A tryptophan sits in a loop of this target, with an alanine on each side and a methionine just beyond, and a binder has to find a way to cover it. The target is a calcium-binding protein from Ralstonia, possibly one domain of a longer chain, with the glycine- and aspartate-rich repeats typical of its family. The binder is a nanobody. Everything said here about structure and binding is computed, and none of it has been measured.

Target sequence: MLDGSKRIDTAVFADGTRWNADNFRRLNTTVTGTAGDDTINGWQGDDILIGGDGNDTLVANGGNDQLYGGAGNDSLRINDNATASVDGGDGNDIISADSGTTSTISAGNGDDTMQISAWAMRTTIDAGNGNDIINIDSYGASQGADLSLIHI
Starting nanobody: QVQLVESVGGLVQPGDSLRLSCAASGPFFGRSDFAWFRQVPGKEREFVSHIFSDGTIYYADSVEGRFTISRDSAKRTVYLQMNTLAPEDTAAYYCAAGWITRDSRGRIIIDGSWGQGTLVTVSS

This is the structural model for those sequences.
């Protein structure tokens, strides 16, 4: 559910196209990126964010979200107590999840880096193929020391 | 599975002290990491303090020197002693217990529980 008092959501596509809060008025949205590098900031509702090709940045905020990085080296971030299904896809991806969030994470192919709060409870991590790094942080995303590192 | 029950919070005056407790039931007390978080409505949960299963303790800068986390394994309880309370400490306080497991497919699971939260109000 989108809370009209919250952040202005934006998506900035590689072709220079920008979406703002008016483009995200629907409570449950699907946003598909271009073949270039895109930035997609989700809304508080239940969203589907698809990066496509290129090196994309996808941010989920609240709700039950689905994130698909696609091809390229993507950055996927789960915030605001979101519950998310996350697929990094191909390429070397960075996936992060804050305290209070819950995610099912498949990093996919490539050498991926996951930066996950130790307090992102019921989060499941499948690193997939490649040389992956899993950092589990006890302080939360903005303040934590890296308390464990798991190499697959 | 672990259940966490926080003590009743309260309404206090600036400068007062309050002790919160978090009773843990279930098999993992000795191997769990524990934390306190707090949340003001409309904001993200803020880290307050945690105590690891090995006894290592950390505090947020905003509470260091005023708050003390501790645990009592015999009582299976975690405490937050809050001294010199100020209006900015007004929040819902949550205890948390956490641990890491693997499922049968070898996936990593960040496991644990949150308490239901308890309100602490410091008069302005």

Numbering runs straight along each chain, not by an antibody scheme. The tryptophan is the target's W119, in the loop A118–M121. Beside it run strands carrying I116, R122–D126, I134, I136 and S138, with Y139 in a nearby loop. In the starting design, the nanobody's A35, F37, A96 and W114 rest against W119. Its CDR2 residues H50, F52 and Y58 cover S138 and Y139. In CDR3, I108 and I110 pair backbone to backbone with the target's I125, R122 and T123, while the side chain of I110 sits among I116, A118, T123 and I136. Each mutant below is compared with the running best, which at first is this design.

The first mutant carries F34M in CDR1 and D111I in CDR3. It scores level with the running best, which stays as it is. F34 only grazes the target's W119, and M34 does the same; D111 and I111 both lie at the edge of M121. With so little contact before or after, a flat result is unsurprising, though either replacement could be hiding a small effect of the other.

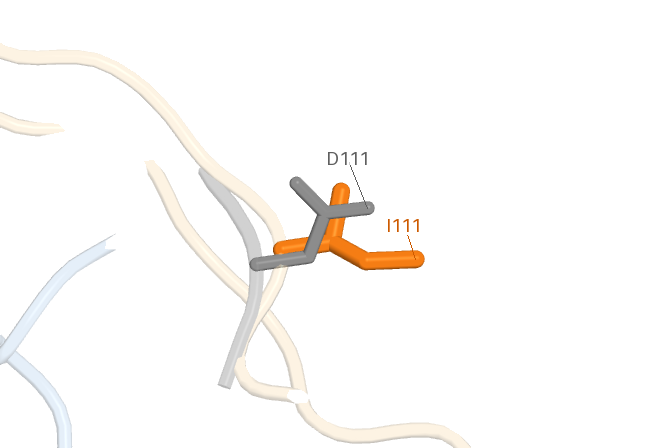
D111I in close-up, old side chain gray and new one orange, with no target residue (blue) close enough to be drawn. Here and below, any dashes link polar atoms that lie close in one sampled model; the text follows the consensus of the predictions, so the two can differ.

The next mutant combines D33R in CDR1 with I110G in CDR3. It scores far below the running best and is not kept; the model no longer places it reliably on the target. I110 had filled a greasy spot between the target's I116, A118, T123 and I136, and glycine has no side chain to fill it. That probably contributes, but D33R brings a large positive charge near W119 at the same time, so the blame cannot be divided.

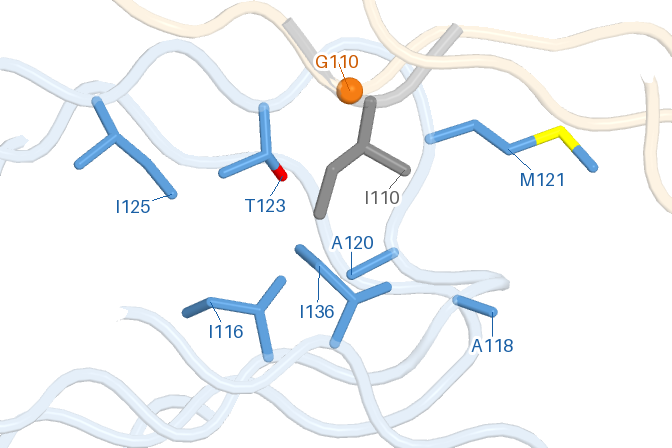
I110G in close-up, with the target's I116, A118, A120, M121, T123, I125 and I136.

I57T in CDR2 and I109V in CDR3 come together in the following mutant, which is predicted to bind more tightly and becomes the running best. Position 57 has no steady contact with the target before or after. V109 now rests on the target's T124, where I109 only brushed T123 and T124, while the binder's R107 gives up its own contact with T124. That is a small exchange, and it does not fully explain the gain.

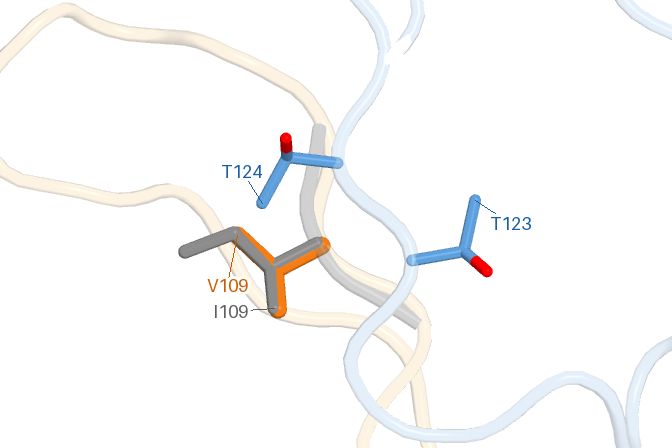
I109V in close-up, with the target's T123 and T124.

G98M and W99F, neighbours in CDR3, make up the next mutant. Its score matches that of the running best, which is retained. M98 lies against the target's A118 and W119, which G98 hardly met; position 99 has no steady contact either way. Elsewhere the binder's D33 lets go of W119, F37 of S99 and I110 of A118. The new contacts are perhaps offset by these losses.

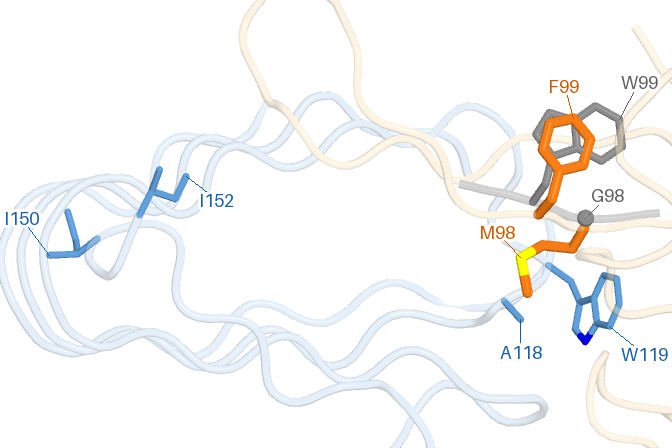
G98M and W99F in close-up, with the target's A118, W119, I150 and I152.

The same glycine changes again in G98S, paired with R105T, also in CDR3. This mutant scores above the running best and takes its place. The side chain of S98 hydrogen-bonds to the backbone of the target's A118 and touches both A118 and W119. Position 105 makes no steady contact in either version, so the serine's small polar group is the likelier source of the gain, though the pair was not separated.

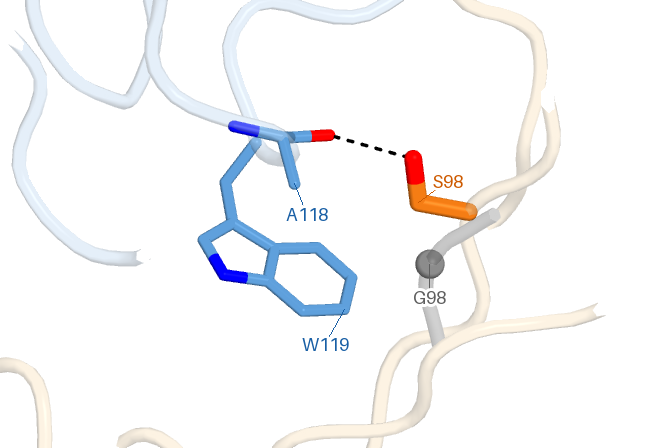
G98S in close-up, with the target's A118 and W119.

I110V and G112L, both in CDR3, are tried together next. The mutant falls far below the running best, which is left unchanged, and its predicted placement becomes unreliable. I110 had reached the target's I116, A118 and I136, and valine is a little smaller; G112 had only skimmed M121, and leucine is much bulkier. Which of the two matters more cannot be read from this result.

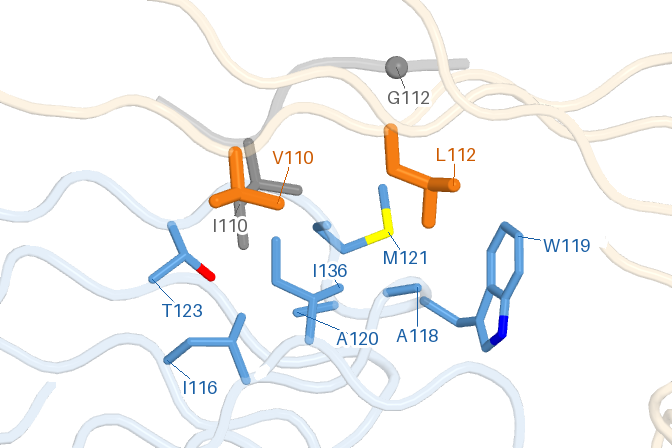
I110V and G112L in close-up, with the target's I116, A118, W119, A120, M121, T123 and I136.

S98G, which restores the original glycine, is combined with I100V in CDR3. The mutant is predicted to bind more weakly and is dropped. G98 loses the serine's hydrogen bond to the backbone of A118 and most of its contact with W119. V100 leaves the target's I136 for I152. Losing the polar side chain at 98 is a plausible cause, but the shift at 100 may share in it.

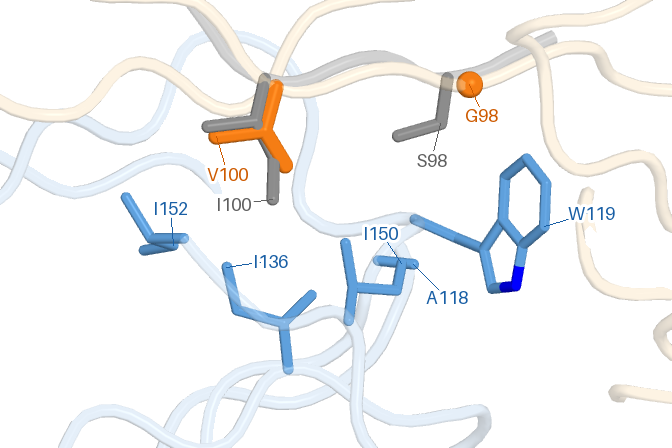
S98G and I100V in close-up, with the target's A118, W119, I136, I150 and I152.

Y58S in CDR2 joins G112F in CDR3. Binding is predicted to be badly impaired, no dependable placement survives, and the running best holds. Y58 had covered the target's S138 and Y139 with its ring, and serine is too small to replace that surface. The large phenylalanine arriving at 112 is an equally open suspect.

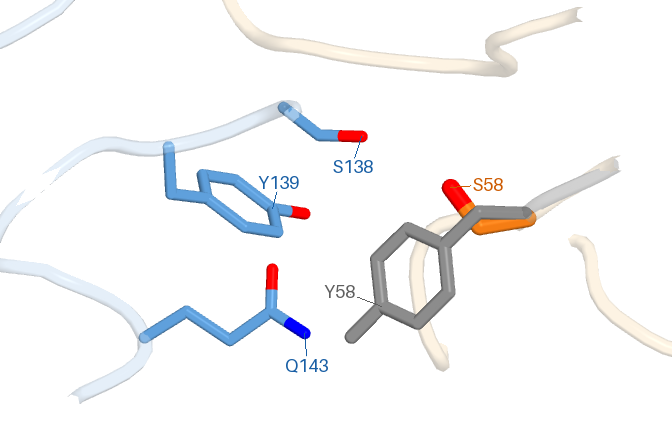
Y58S laid onto the earlier design's pose, with the target's S138, Y139 and Q143.

F28L in CDR1 and I110V form the next mutant, which scores below the running best and is set aside. Position 28 makes no steady contact before or after. V110 keeps the target's I116 and I136 and the backbone pairing with T123, but loses A118 and the pairing with R122. The whole pose shifts: the binder's D111 gains a salt bridge with R122, while D33 leaves W119. Valine's shorter side chain may fill the spot less well.

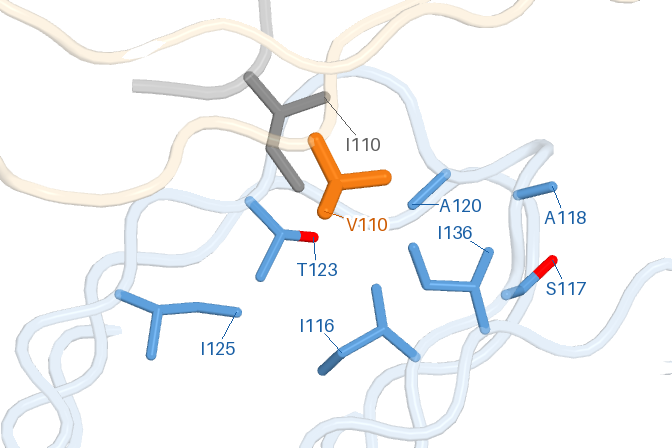
I110V in close-up, with the target's I116, S117, A118, A120, T123, I125 and I136.

F34D in CDR1 is tested with R107F in CDR3. The prediction is weaker binding, so nothing is carried forward. D34 stays at the edge of the target's W119, as F34 did. F107 touches the same I125 and D126 that R107 touched, but it has no positive charge to offer the acidic D126. That loss is a reasonable explanation, although the new charge at 34 could also do harm.

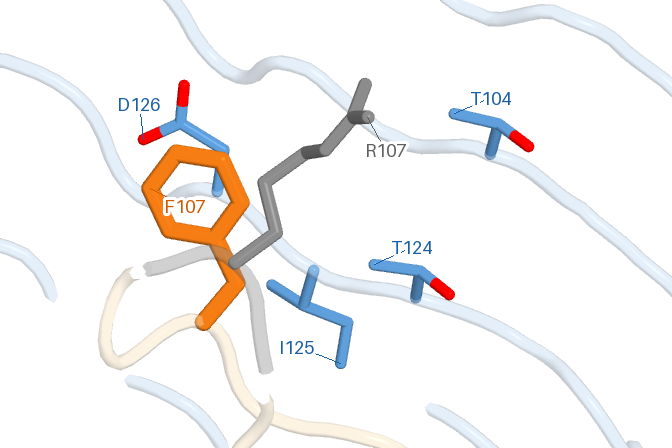
R107F in close-up, with the target's T104, T124, I125 and D126.

In the next mutant S98H comes with S113E, both in CDR3. It scores below the running best, which remains in place. H98 still lies against the target's A118 and W119 but lacks the serine's hydrogen bond to the backbone of A118. E113 gains a salt bridge with R122, and the binder's D33 loses W119. The new salt bridge evidently does not make up for the rest, perhaps because the bond at 98 is gone.

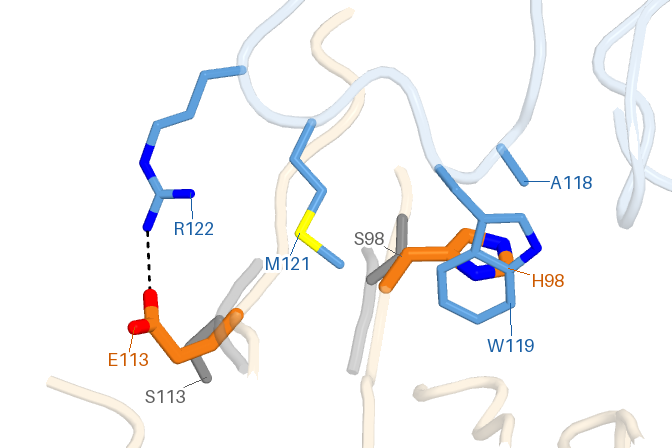
S98H and S113E in close-up, with the target's A118, W119, M121 and R122.

R102W and G112Y, again in CDR3, give a mutant that scores far below the running best and is not adopted. The model finds no trustworthy placement for it. R102 had only skimmed the target's I152, and G112 only M121, so the old contacts do not explain so large a fall. Both replacements add a big aromatic ring, and crowding is possible.

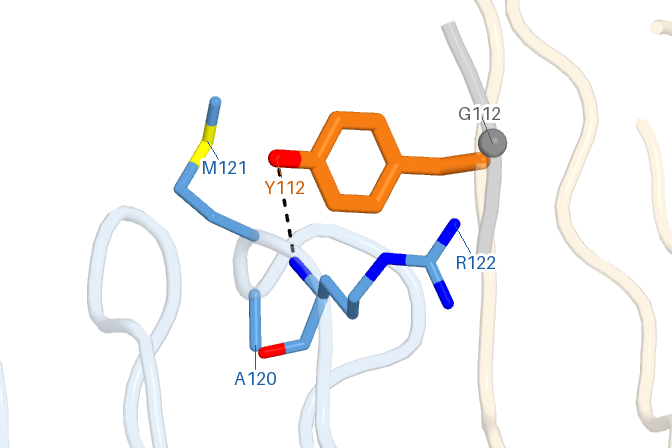
G112Y in close-up, with the target's A120, M121 and R122.

A35F in CDR1 is paired with G112M in CDR3. Predicted binding drops steeply, the placement is lost, and the running best stands. A35 is a small residue lying directly against the target's W119, and phenylalanine asks for much more room there. Size is therefore a likely problem, but methionine at 112 enters at the same time.

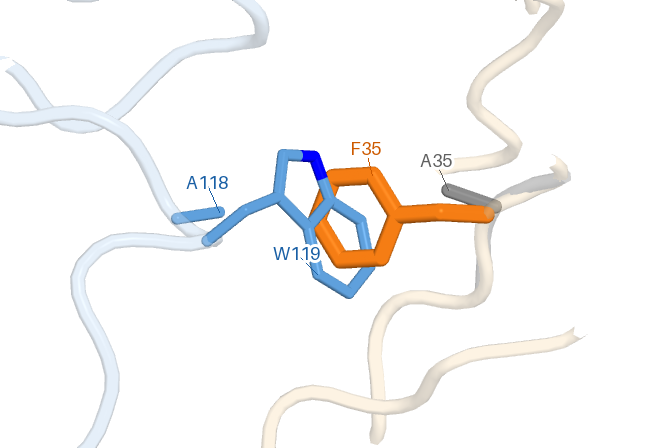
A35F laid onto the earlier design's pose, with the target's A118 and W119.

F34S in CDR1 and S98I in CDR3 come next. This mutant is far worse than the running best by prediction, has no reliable placement, and is discarded. Isoleucine cannot make the hydrogen bond that S98 makes to the backbone of A118, which may count against it. F34 had little contact with W119 to lose, but its replacement is not cleared by that.

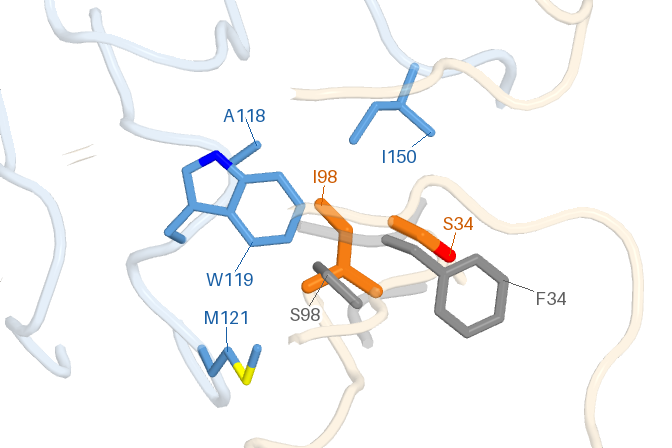
F34S and S98I in close-up, with the target's A118, W119, M121 and I150.

S98I returns with a different partner, R102W. Once more the score lands far below the running best, which does not change, and the model cannot settle the nanobody on the target. The serine's hydrogen bond to A118 is again unavailable to isoleucine. R102W has also appeared before in a mutant that lost its placement, so neither replacement can be singled out.

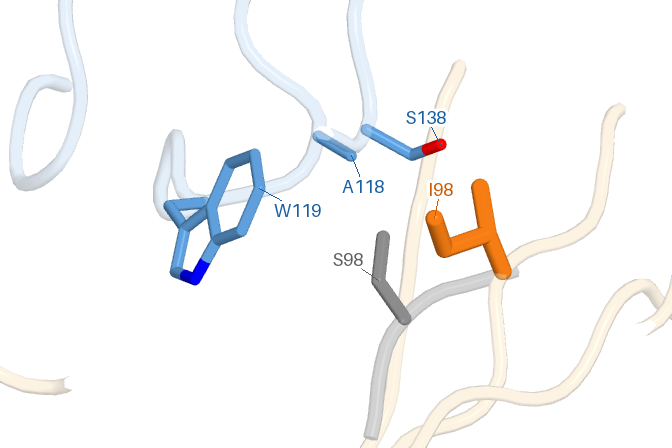
S98I in close-up, with the target's A118, W119 and S138.

D33I in CDR1 and G112L in CDR3 are made together. The mutant is predicted to bind more tightly and becomes the running best. I33 touches the target's W119, I136 and Q143, where D33 met W119 alone. L112 covers W119, A120 and M121 and pairs backbone to backbone with M121. The pose shifts, and the binder's F52 now also reaches S138, A141 and S142. Exchanging a charge and a bare glycine for greasy side chains suits this surface, though the two effects are not separated.

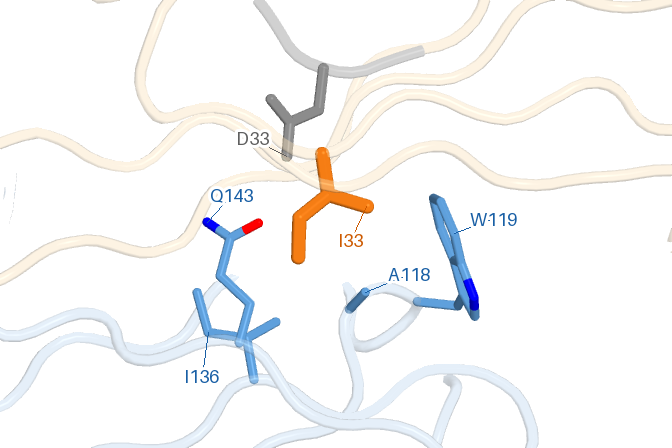
D33I in close-up, with the target's A118, W119, I136 and Q143.

The last mutant has F52E in CDR2 and I110V in CDR3. It scores below the running best, so both replacements are left out. E52 hydrogen-bonds to the target's S138 but gives up F52's contacts with A141, S142 and Q143. V110 keeps the contacts I110 had, with I116, I136 and T123. The binder's I33 also retreats from I136 and Q143. Losing the broad aromatic side chain at 52 is the more visible change, but I110V may add to the drop.

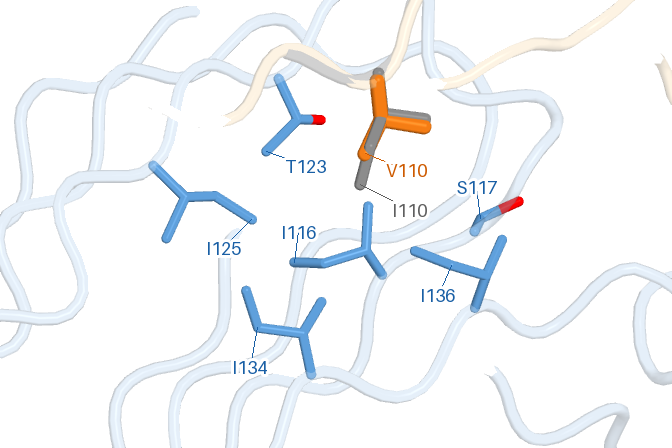
I110V in close-up, with the target's I116, S117, T123, I125, I134 and I136.

The best design overall is therefore the one carrying D33I, I57T, G98S, R105T, I109V and G112L, and it scores far above the starting nanobody.

Final nanobody: QVQLVESVGGLVQPGDSLRLSCAASGPFFGRSIFAWFRQVPGKEREFVSHIFSDGTTYYADSVEGRFTISRDSAKRTVYLQMNTLAPEDTAAYYCAASWITRDSTGRIVIDLSWGQGTLVTVSS

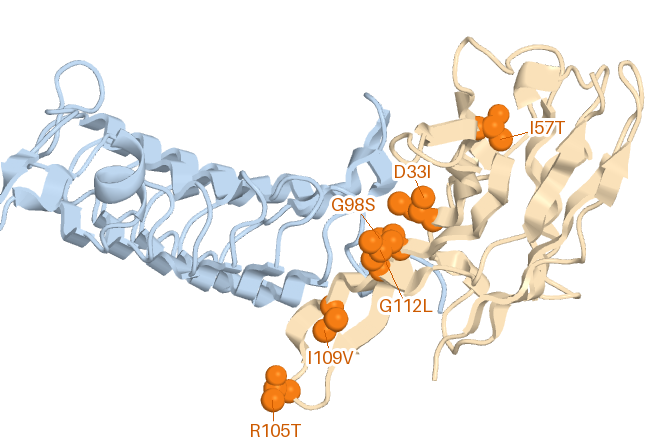
The whole final complex, target pale blue and nanobody pale orange, with the side chains that differ from the start as orange spheres.

What this target wants, as far as the predictions go, is a greasy surface around W119 with a few well-placed polar contacts at its rim. They favor isoleucine at binder position 33 together with leucine at 112, covering W119, I136 and the A120–M121 loop. Leucine at 112 is no safe choice by itself: with I110V it lost the placement, as did phenylalanine, tyrosine and methionine there, each alongside another replacement. Position 35, tight against W119, is best left as alanine.

At 98 the predictions favor serine, small and able to hydrogen-bond to the backbone of A118. Glycine, histidine and isoleucine all did worse in its place, though always with a second change. At 110 isoleucine is the one to keep, among I116, I136 and T123; every mutant with valine or glycine there fell, again never alone. Phenylalanine at 52 and tyrosine at 58 are worth keeping for S138, Y139 and the A141–Q143 stretch, and arginine at 107 for the neighbourhood of D126.

In the final model D111 forms a salt bridge with R122, which argues for leaving it acidic, even though D111I made no difference in the starting pose. The gains that came with I57T and R105T cannot be credited to those positions, since neither touches the target. The things to avoid are extra bulk against W119 at 35, loss of the small polar group at 98, and trimming the side chain at 110.